# A nanobody against a bacterial phosphoglycerate mutase family protein

A phenylalanine on one of the target's helices lies in the middle of this site, with the nanobody's CDR3 loop gathered around its ring. The target is a bacterial phosphoglycerate mutase family protein. All structures and binding outcomes here are computed predictions, and none comes from an experiment.

Target sequence: MDEVMHLSRSMGEEAHRVIESVGIVKAWEDIGATVNIVGSLKTGLMANKRDIDMHVYTDPFDLLQSFSAVSRIAQNKEIKRITYTNLLDADDGCVEWHAMYDNGHGASWQIDMINILKDSPFAGYFEEVAERISNALTAETRRAILEIKYSIPAEQGVRGIEVYKAVIQDGVRDLGSFNAWRRNNPREEIVMWMPGE

Starting nanobody: QVQLVESGGGMVQPGGSLRLSCAASGFTVGNYDMSWVRRAPGKGPEWVSDIDSYDGSTYYADSVKGRFTISRDNAKNTLYLQMNSLKPEDTALYYCVKIYHLGPDGFYSWGQGTQVTVSS

Computed backbone of the complex, before any changes:
């Protein structure tokens, strides 16, 4: 049995249960939005971080409707905190909603719902990253990625995208090789990487 | 277009002080979480300090706590790092970082860095 593959699948299933129990997708779709899951939940590379990442598209964009969707999400008692950042006039071209979910059993989830403008330079980008990663994965590389992610202490601040590039592009297969790879691959050079570049 | 330009680095003796500046353009510094990160020779990036966009709360790595102070001047659109009681292990390239929360794992814009060298 492949333990890290099983743990990762279980975490992804829990993430989907959180999404469903809060009614996140329904809340956004009721205002006519499209909701795209991105990040490690989309690629099936979740490890021990409880992060749900979503990009939300509305056409036309309507700030009041964004608040309406989030106000319905906020009625769920497990949603303990929501933060709002308006970046419509910034290069991001979005409104950021960050929610903390806590079911009282020690599991806390960060839920990111980025309501992003269609003409944002980031529109569609993270969806493409997830798609290209998913298409490049093999059972071997998925296992290597998960083993590395489970082995790294959270305080080291290692990002998933660093591990994915090291394994998929550069042939890294274990933590020792990853630590050596990191010294030769500064973080700033890999932030915008996706497979097939 | 986002630009981050660090300055104020240089050579200093142990126990000395430096003030790093990060001039930002293309965005308002006060609207984003901002960070200082450093890279010592032969090491990966090390987080140094954060300033929170919400309430201006500041956070420090244990290795610099009590010696370094992060601050910002919204009128000048500039982030600062005051570094006191400098030690040889503080020798590094220091980067100003704008933090985006729109991507998985976070997404960042980095400046080019300013070199700090602490030696006798």
């Amino acid at each position: 049995m492949d333990e890290v593959m099983h743990l990762s699948r279980s975490m992804g299933e829990e993430a989907h249960r959180v999404i469903e129990s809060v009614g996140i997708v329904k809340a956004w779709e009721d205002i006519g939005a499209t909701v795209n899951i991105v990040g490690s939940l989309k690629t099936g590379l979740m490890a021990n971080k409880r992060d749900i990442d979503m990009h939300v598209y509305t056409d036309p964009f309507d700030l009041l409707q964004s608040f309406s969707a989030v106000s319905r999400i906020a009625q769920n008692k497990e949603i303990k905190r929501i933060t709002y950042t308006n970046l419509l006039d910034a290069d991001d071209g979005c409104v950021e909603w960050h929610a903390m979910y806590d079911n009282g059993h020690g599991a806390s989830w960060q839920i990111d719902m980025i309501n992003i403008l269609k003409d944002s330079p980031f529109a569609g980008y993270f969806e493409e990253v997830a798609e290209r990663i998913s298409n490049a994965l093999t059972a071997e590389t998925r296992r290597a990625i998960l083993e590395i992610k489970y082995s790294i202490p959270a305080e080291q601040g290692v990002r998933g995208i660093e591990v994915y590039k090291a394994v998929i592009q550069d042939g890294v297969r274990d933590l020792g090789s990853f630590n050596a790879w990191r010294r030769n691959n500064p973080r700033e050079e890999i932030v915008m990487w996706m497979p097939g570049e | 277009q986002v630009q981050l330009v660090e300055s104020g680095g240089g050579m200093v003796q142990p126990g000395g002080s430096l003030r790093l500046s990060c001039a930002a353009s293309g965005f308002t510094v006060g609207n984003y979480d901002m960070s200082w990160v450093r890279r010592a020779p032969g090491k990966g990036p090390e987080w140094v300090s954060d300033i929170d966009s919400y309430d201006g709360s500041t956070y420090y790595a244990d290795s610099v706590k009590g010696r370094f102070t992060i601050s910002r001047d919204n009128a000048k659109n500039t982030l600062y790092l005051q570094m006191n009681s400098l030690k040889p292990e503080d020798t590094a390239l220091y980067y100003c970082v704008k933090i985006y929360h729109l991507g998985p794992d976070g997404f960042y814009s980095w400046g080019q860095g300013t070199q700090v060298t602490v030696s006798s």

Numbering runs sequentially along each chain and follows no antibody scheme. The central phenylalanine is target F126, which forms a hydrophobic patch with F122, V191 and M192. Binder L102, P104 and F107 rest against it. Nearby, binder K98 and Y100 meet the target's acidic D91 and D92, while the framework lies along target P186 to E188.

## The aromatic patch and its rim

The first candidate, F107Y in CDR3, scores below the starting design. Binder F107 nestles against target F122, F126, V191 and M192, whereas the tyrosine variant cannot be placed reliably. A hydroxyl may be costly to bury among such nonpolar neighbours.

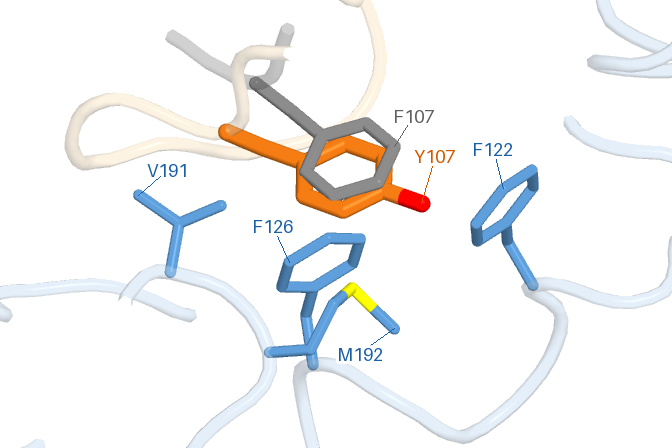
F107Y beside target F122, F126, V191 and M192, with the old side chain gray, the new one orange and target residues blue. Each close-up shows one of several predicted models, with close polar atoms joined by dashes; the description keeps to bonds found in a majority of the models.

P104N, also in CDR3, is predicted to impair binding. The proline sits against target G39, D53 and F126. No dependable pose emerges with asparagine, so a loss of ring packing or loop rigidity is only a guess. The starting design remains the current lead.

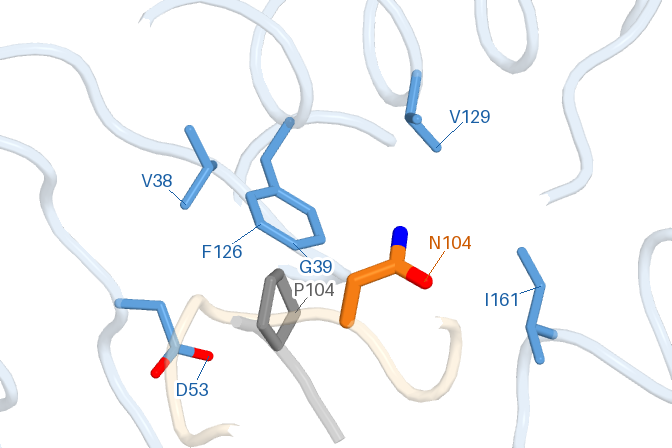
P104N among target V38, G39, D53 and F126.

Together, the CDR3 replacements H101K and L102I increase predicted affinity. Where histidine only grazes target E96, lysine forms a salt bridge with it and also touches target L87. Binder I102 keeps the backbone hydrogen bond to target H55 and the packing with F122 and F126, but leaves D92. The nanobody shifts, bringing its N31 onto target T85 and L87 and its W47 onto target E155. The charge pair is a plausible cause, though neither replacement is tested alone. Both are carried forward.

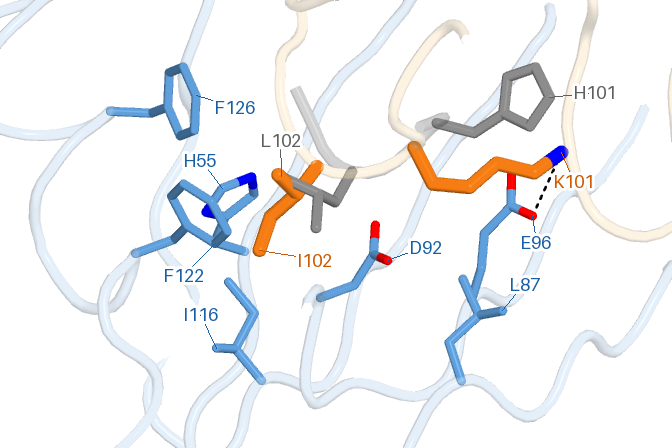
H101K and L102I with target H55, L87, E96, F122 and F126.

## CDR1, CDR2 and the target's strands

With Y32M in CDR1, the candidate scores below the current lead. Tyrosine lies against target L87 and hydrogen-bonds to D92. Methionine touches target L87 and A90 but has no hydroxyl to offer the carboxylate, which may explain the decline. The pose also moves: binder K98 gains a salt bridge to target D92, while binder N31 and W47 lose their recent contacts.

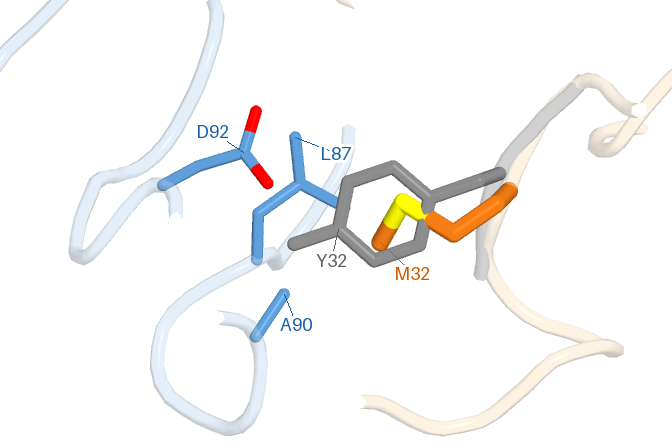
Y32M near target L87, A90 and D92, with the old binder laid onto the new pose.

Predicted affinity decreases with Y54F in CDR2. Tyrosine touches target T83, and phenylalanine reaches R81 and H98 as well, so local packing does not explain the result. Across the interface, binder D105 loses hydrogen bonds to target I161 and Y164, which may matter more.

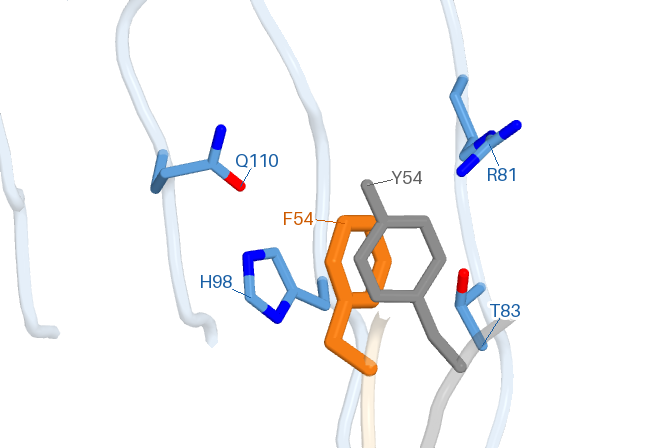
Y54F beside target R81, T83 and H98.

Combining Y54Q with I102L, a return to the original leucine, is predicted to impair binding. Glutamine exchanges packing on target T83 for a hydrogen bond to T85, and leucine adds contact with target D92 and I114. Binder N31 and W47 again lose their partners. Those losses may outweigh the local gains, but the two replacements cannot be judged separately.

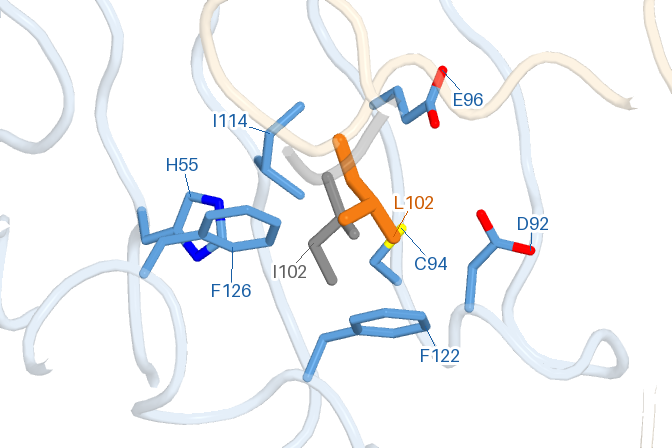
I102L among target H55, D92, I114, F122 and F126.

## CDR3 between the phenylalanines and the charged loops

The candidate carrying I102F and Y108L scores far below the current lead. In the lead, binder I102 fits against target F122 and F126, while binder Y108 leans on target R159 and hydrogen-bonds to it. The variant has no trustworthy pose. Crowding by the new ring and loss of a polar partner for the arginine are both possible causes.

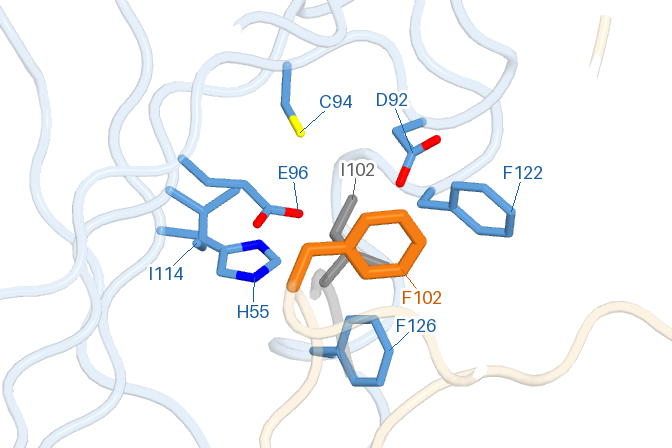
I102F with target H55, D92, F122 and F126.

Y108D is predicted to improve binding greatly, and it joins the current lead. In place of tyrosine's packing and hydrogen bond with target R159, aspartate makes salt bridges to both R159 and R187. Binder D105 gives up its hydrogen bond to target Y164, apparently at a tolerable cost. Because this replacement comes alone, it is good evidence that the arginine-rich edge suits a negative charge.

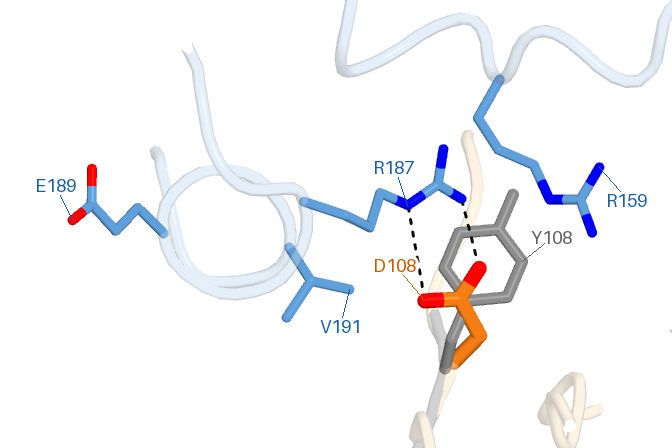
Y108D beside target R159 and R187.

Y100P decreases predicted affinity. Tyrosine hydrogen-bonds to target D91 and rests on D92, whereas proline finds no lasting contact. Binder P104 also slips off target V38 and F126, suggesting that proline's restricted backbone disturbs the loop beyond the replaced residue.

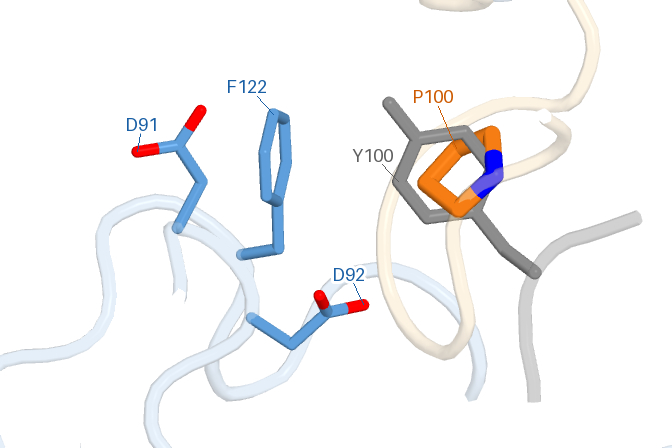
Y100P near target D91, D92 and F122.

## The middle of CDR3 and the target backbone

Next comes P104Q, which scores below the current lead. Glutamine retains proline's contacts with target V38, D53 and F126 but misses G39. The neighbouring binder residue, D105, loses its backbone hydrogen bond to target G160. Proline's ring probably helps hold the loop in the shape that this bond needs.

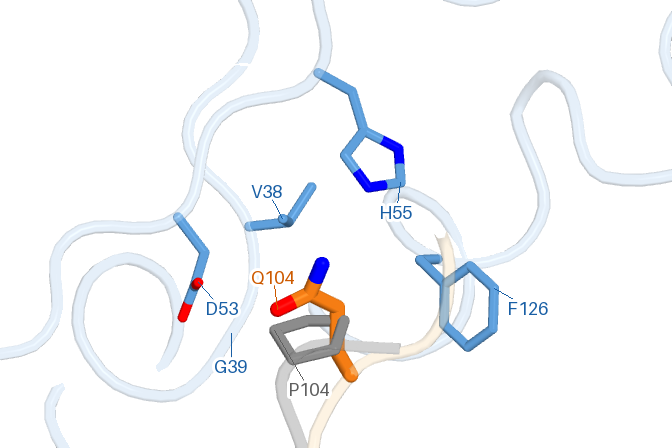
P104Q among target V38, G39, D53 and F126.

When N31T in CDR1 accompanies P104K, predicted affinity decreases. Threonine only brushes target T85 and L87, against which asparagine packs. Lysine abandons proline's partners for salt bridges to target E96 and D112 and a backbone hydrogen bond with R159, while binder D105 loses its backbone bonds to target G160 and I161. Whichever replacement is responsible, new salt bridges do not guarantee a better design.

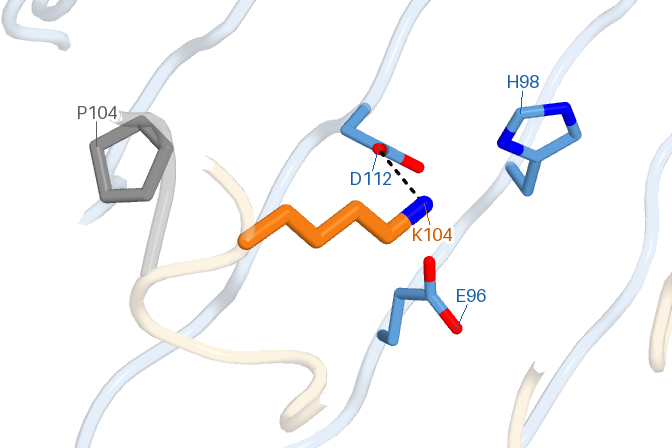
P104K with target E96, H98 and D112, the old binder laid onto the new pose.

D105W is predicted to impair binding severely. Aspartate pairs its backbone with that of target G160 and I161 and tucks against I161 and Y164. Tryptophan loses that pairing and spreads over target R159, I161, R187 and V191. The nanobody repositions, taking its framework residues P45 and W47 away from target R182 and E155. The bulky indole seems incompatible with a close approach of the backbones.

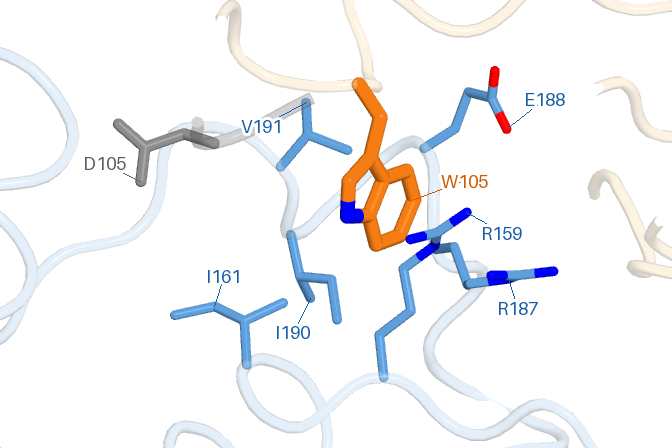
D105W near target R159, I161, R187 and V191, with the old binder laid onto the new pose.

## CDR2 and the CDR3 glycines

Y54H paired with G103D brings a large decrease in predicted affinity. In the current lead, binder Y54 touches target T83 and now also hydrogen-bonds to E96 and H98. Histidine engages only T83, and binder D55 loses its salt bridge to target R81. Meanwhile the new aspartate presses a charge against target F126, which glycine hardly reaches. Either change could be costly.

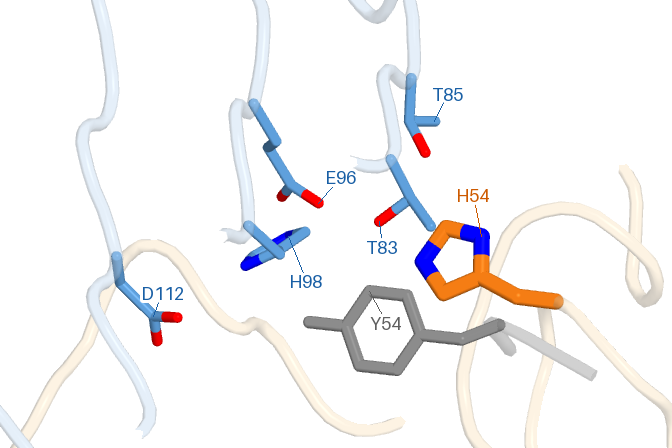
Y54H beside target T83, E96 and H98.

A candidate with Y54N and G106S scores far below the current lead. Of tyrosine's partners, asparagine keeps only target H98, without the hydrogen bond. Serine, like the glycine it replaces, scarcely meets the target. The pose shifts, separating binder P45 from target R182 and breaking the bond between binder D105 and target G160. Shorter reach at 54 or reduced backbone freedom at 106 might be responsible.

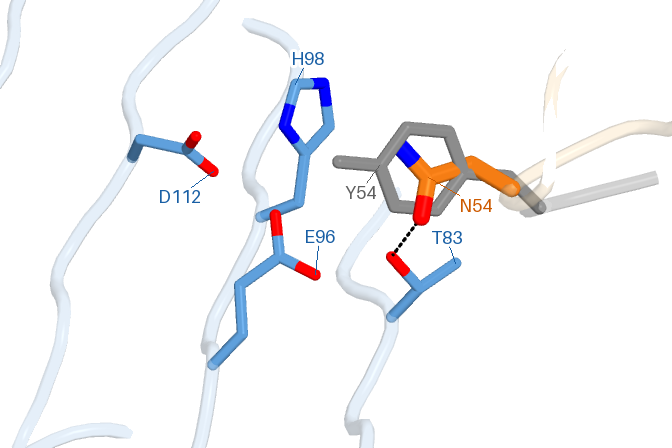
Y54N with target T83, E96 and H98.

## Around target F126

G103A and F107M together are predicted to improve binding, and both enter the current lead. Alanine sets a methyl group against target F126, a more natural partner for the ring than the aspartate tried earlier. Methionine preserves phenylalanine's contacts with target F122, F126 and M192 and trades V191 for I190. Binder W110 gains contact with target E188, although binder Y54 leaves target E96 and binder I102 leaves target F126. A better nonpolar fit is a reasonable inference, with the credit belonging to the pair.

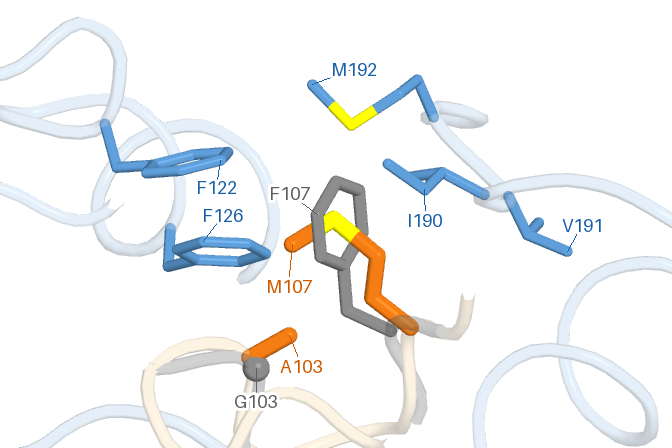
G103A and F107M against target F122, F126, I190, V191 and M192.

P104N, now made in this lead, sharply decreases predicted affinity. Proline touches target V38, G39, D53 and F126, while asparagine retains only D53. Binder D105 loses its backbone bonds to target G160 and I161, and renewed bonds from binder Y54 and K101 to target E96 do not compensate. As with glutamine and lysine, removing the proline appears to unsettle its neighbour.

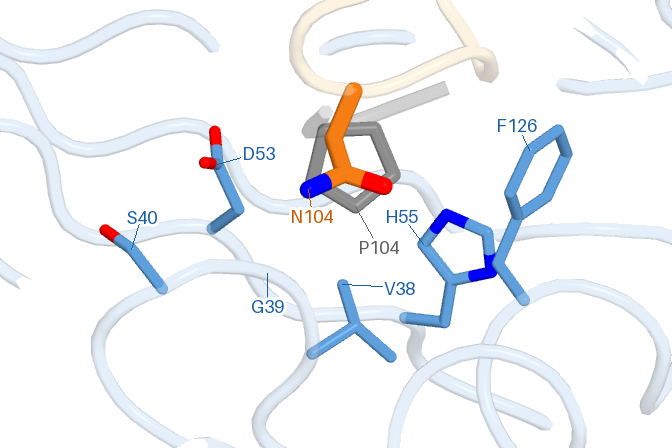
P104N beside target V38, G39, D53 and F126.

## The whole interface

The best design carries H101K, L102I, G103A, F107M and Y108D. It scores far above the starting nanobody, and its interface is modelled with confidence.

Final sequence: QVQLVESGGGMVQPGGSLRLSCAASGFTVGNYDMSWVRRAPGKGPEWVSDIDSYDGSTYYADSVKGRFTISRDNAKNTLYLQMNSLKPEDTALYYCVKIYKIAPDGMDSWGQGTQVTVSS

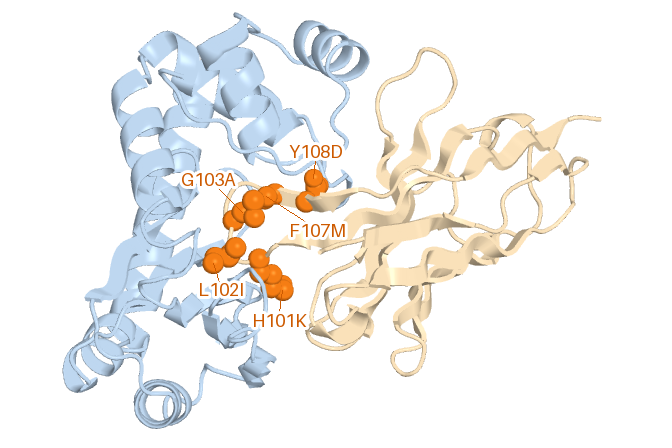
The whole final complex, with the target pale blue, the binder pale orange and side chains that differ from the start as orange spheres.

The predictions favor a CDR3 that covers target F122 and F126 with nonpolar side chains: isoleucine at binder position 102, alanine at 103, proline at 104 and methionine at 107. Around this core they favor complementary charges, with binder K101 near target E96 and, most clearly, binder D108 at target R159. The support for positions 101, 102, 103 and 107 comes from paired replacements.

They also favor keeping binder P104 and D105, which appear to align the loop's backbone with target G160 and I161, along with the binder's tyrosines at 32, 54 and 100. The changes to avoid, by these predictions, are polar or charged groups against the aromatic patch, a bulky ring at binder position 105, proline at 100, and new side-chain contacts that come at the expense of the backbone pairing.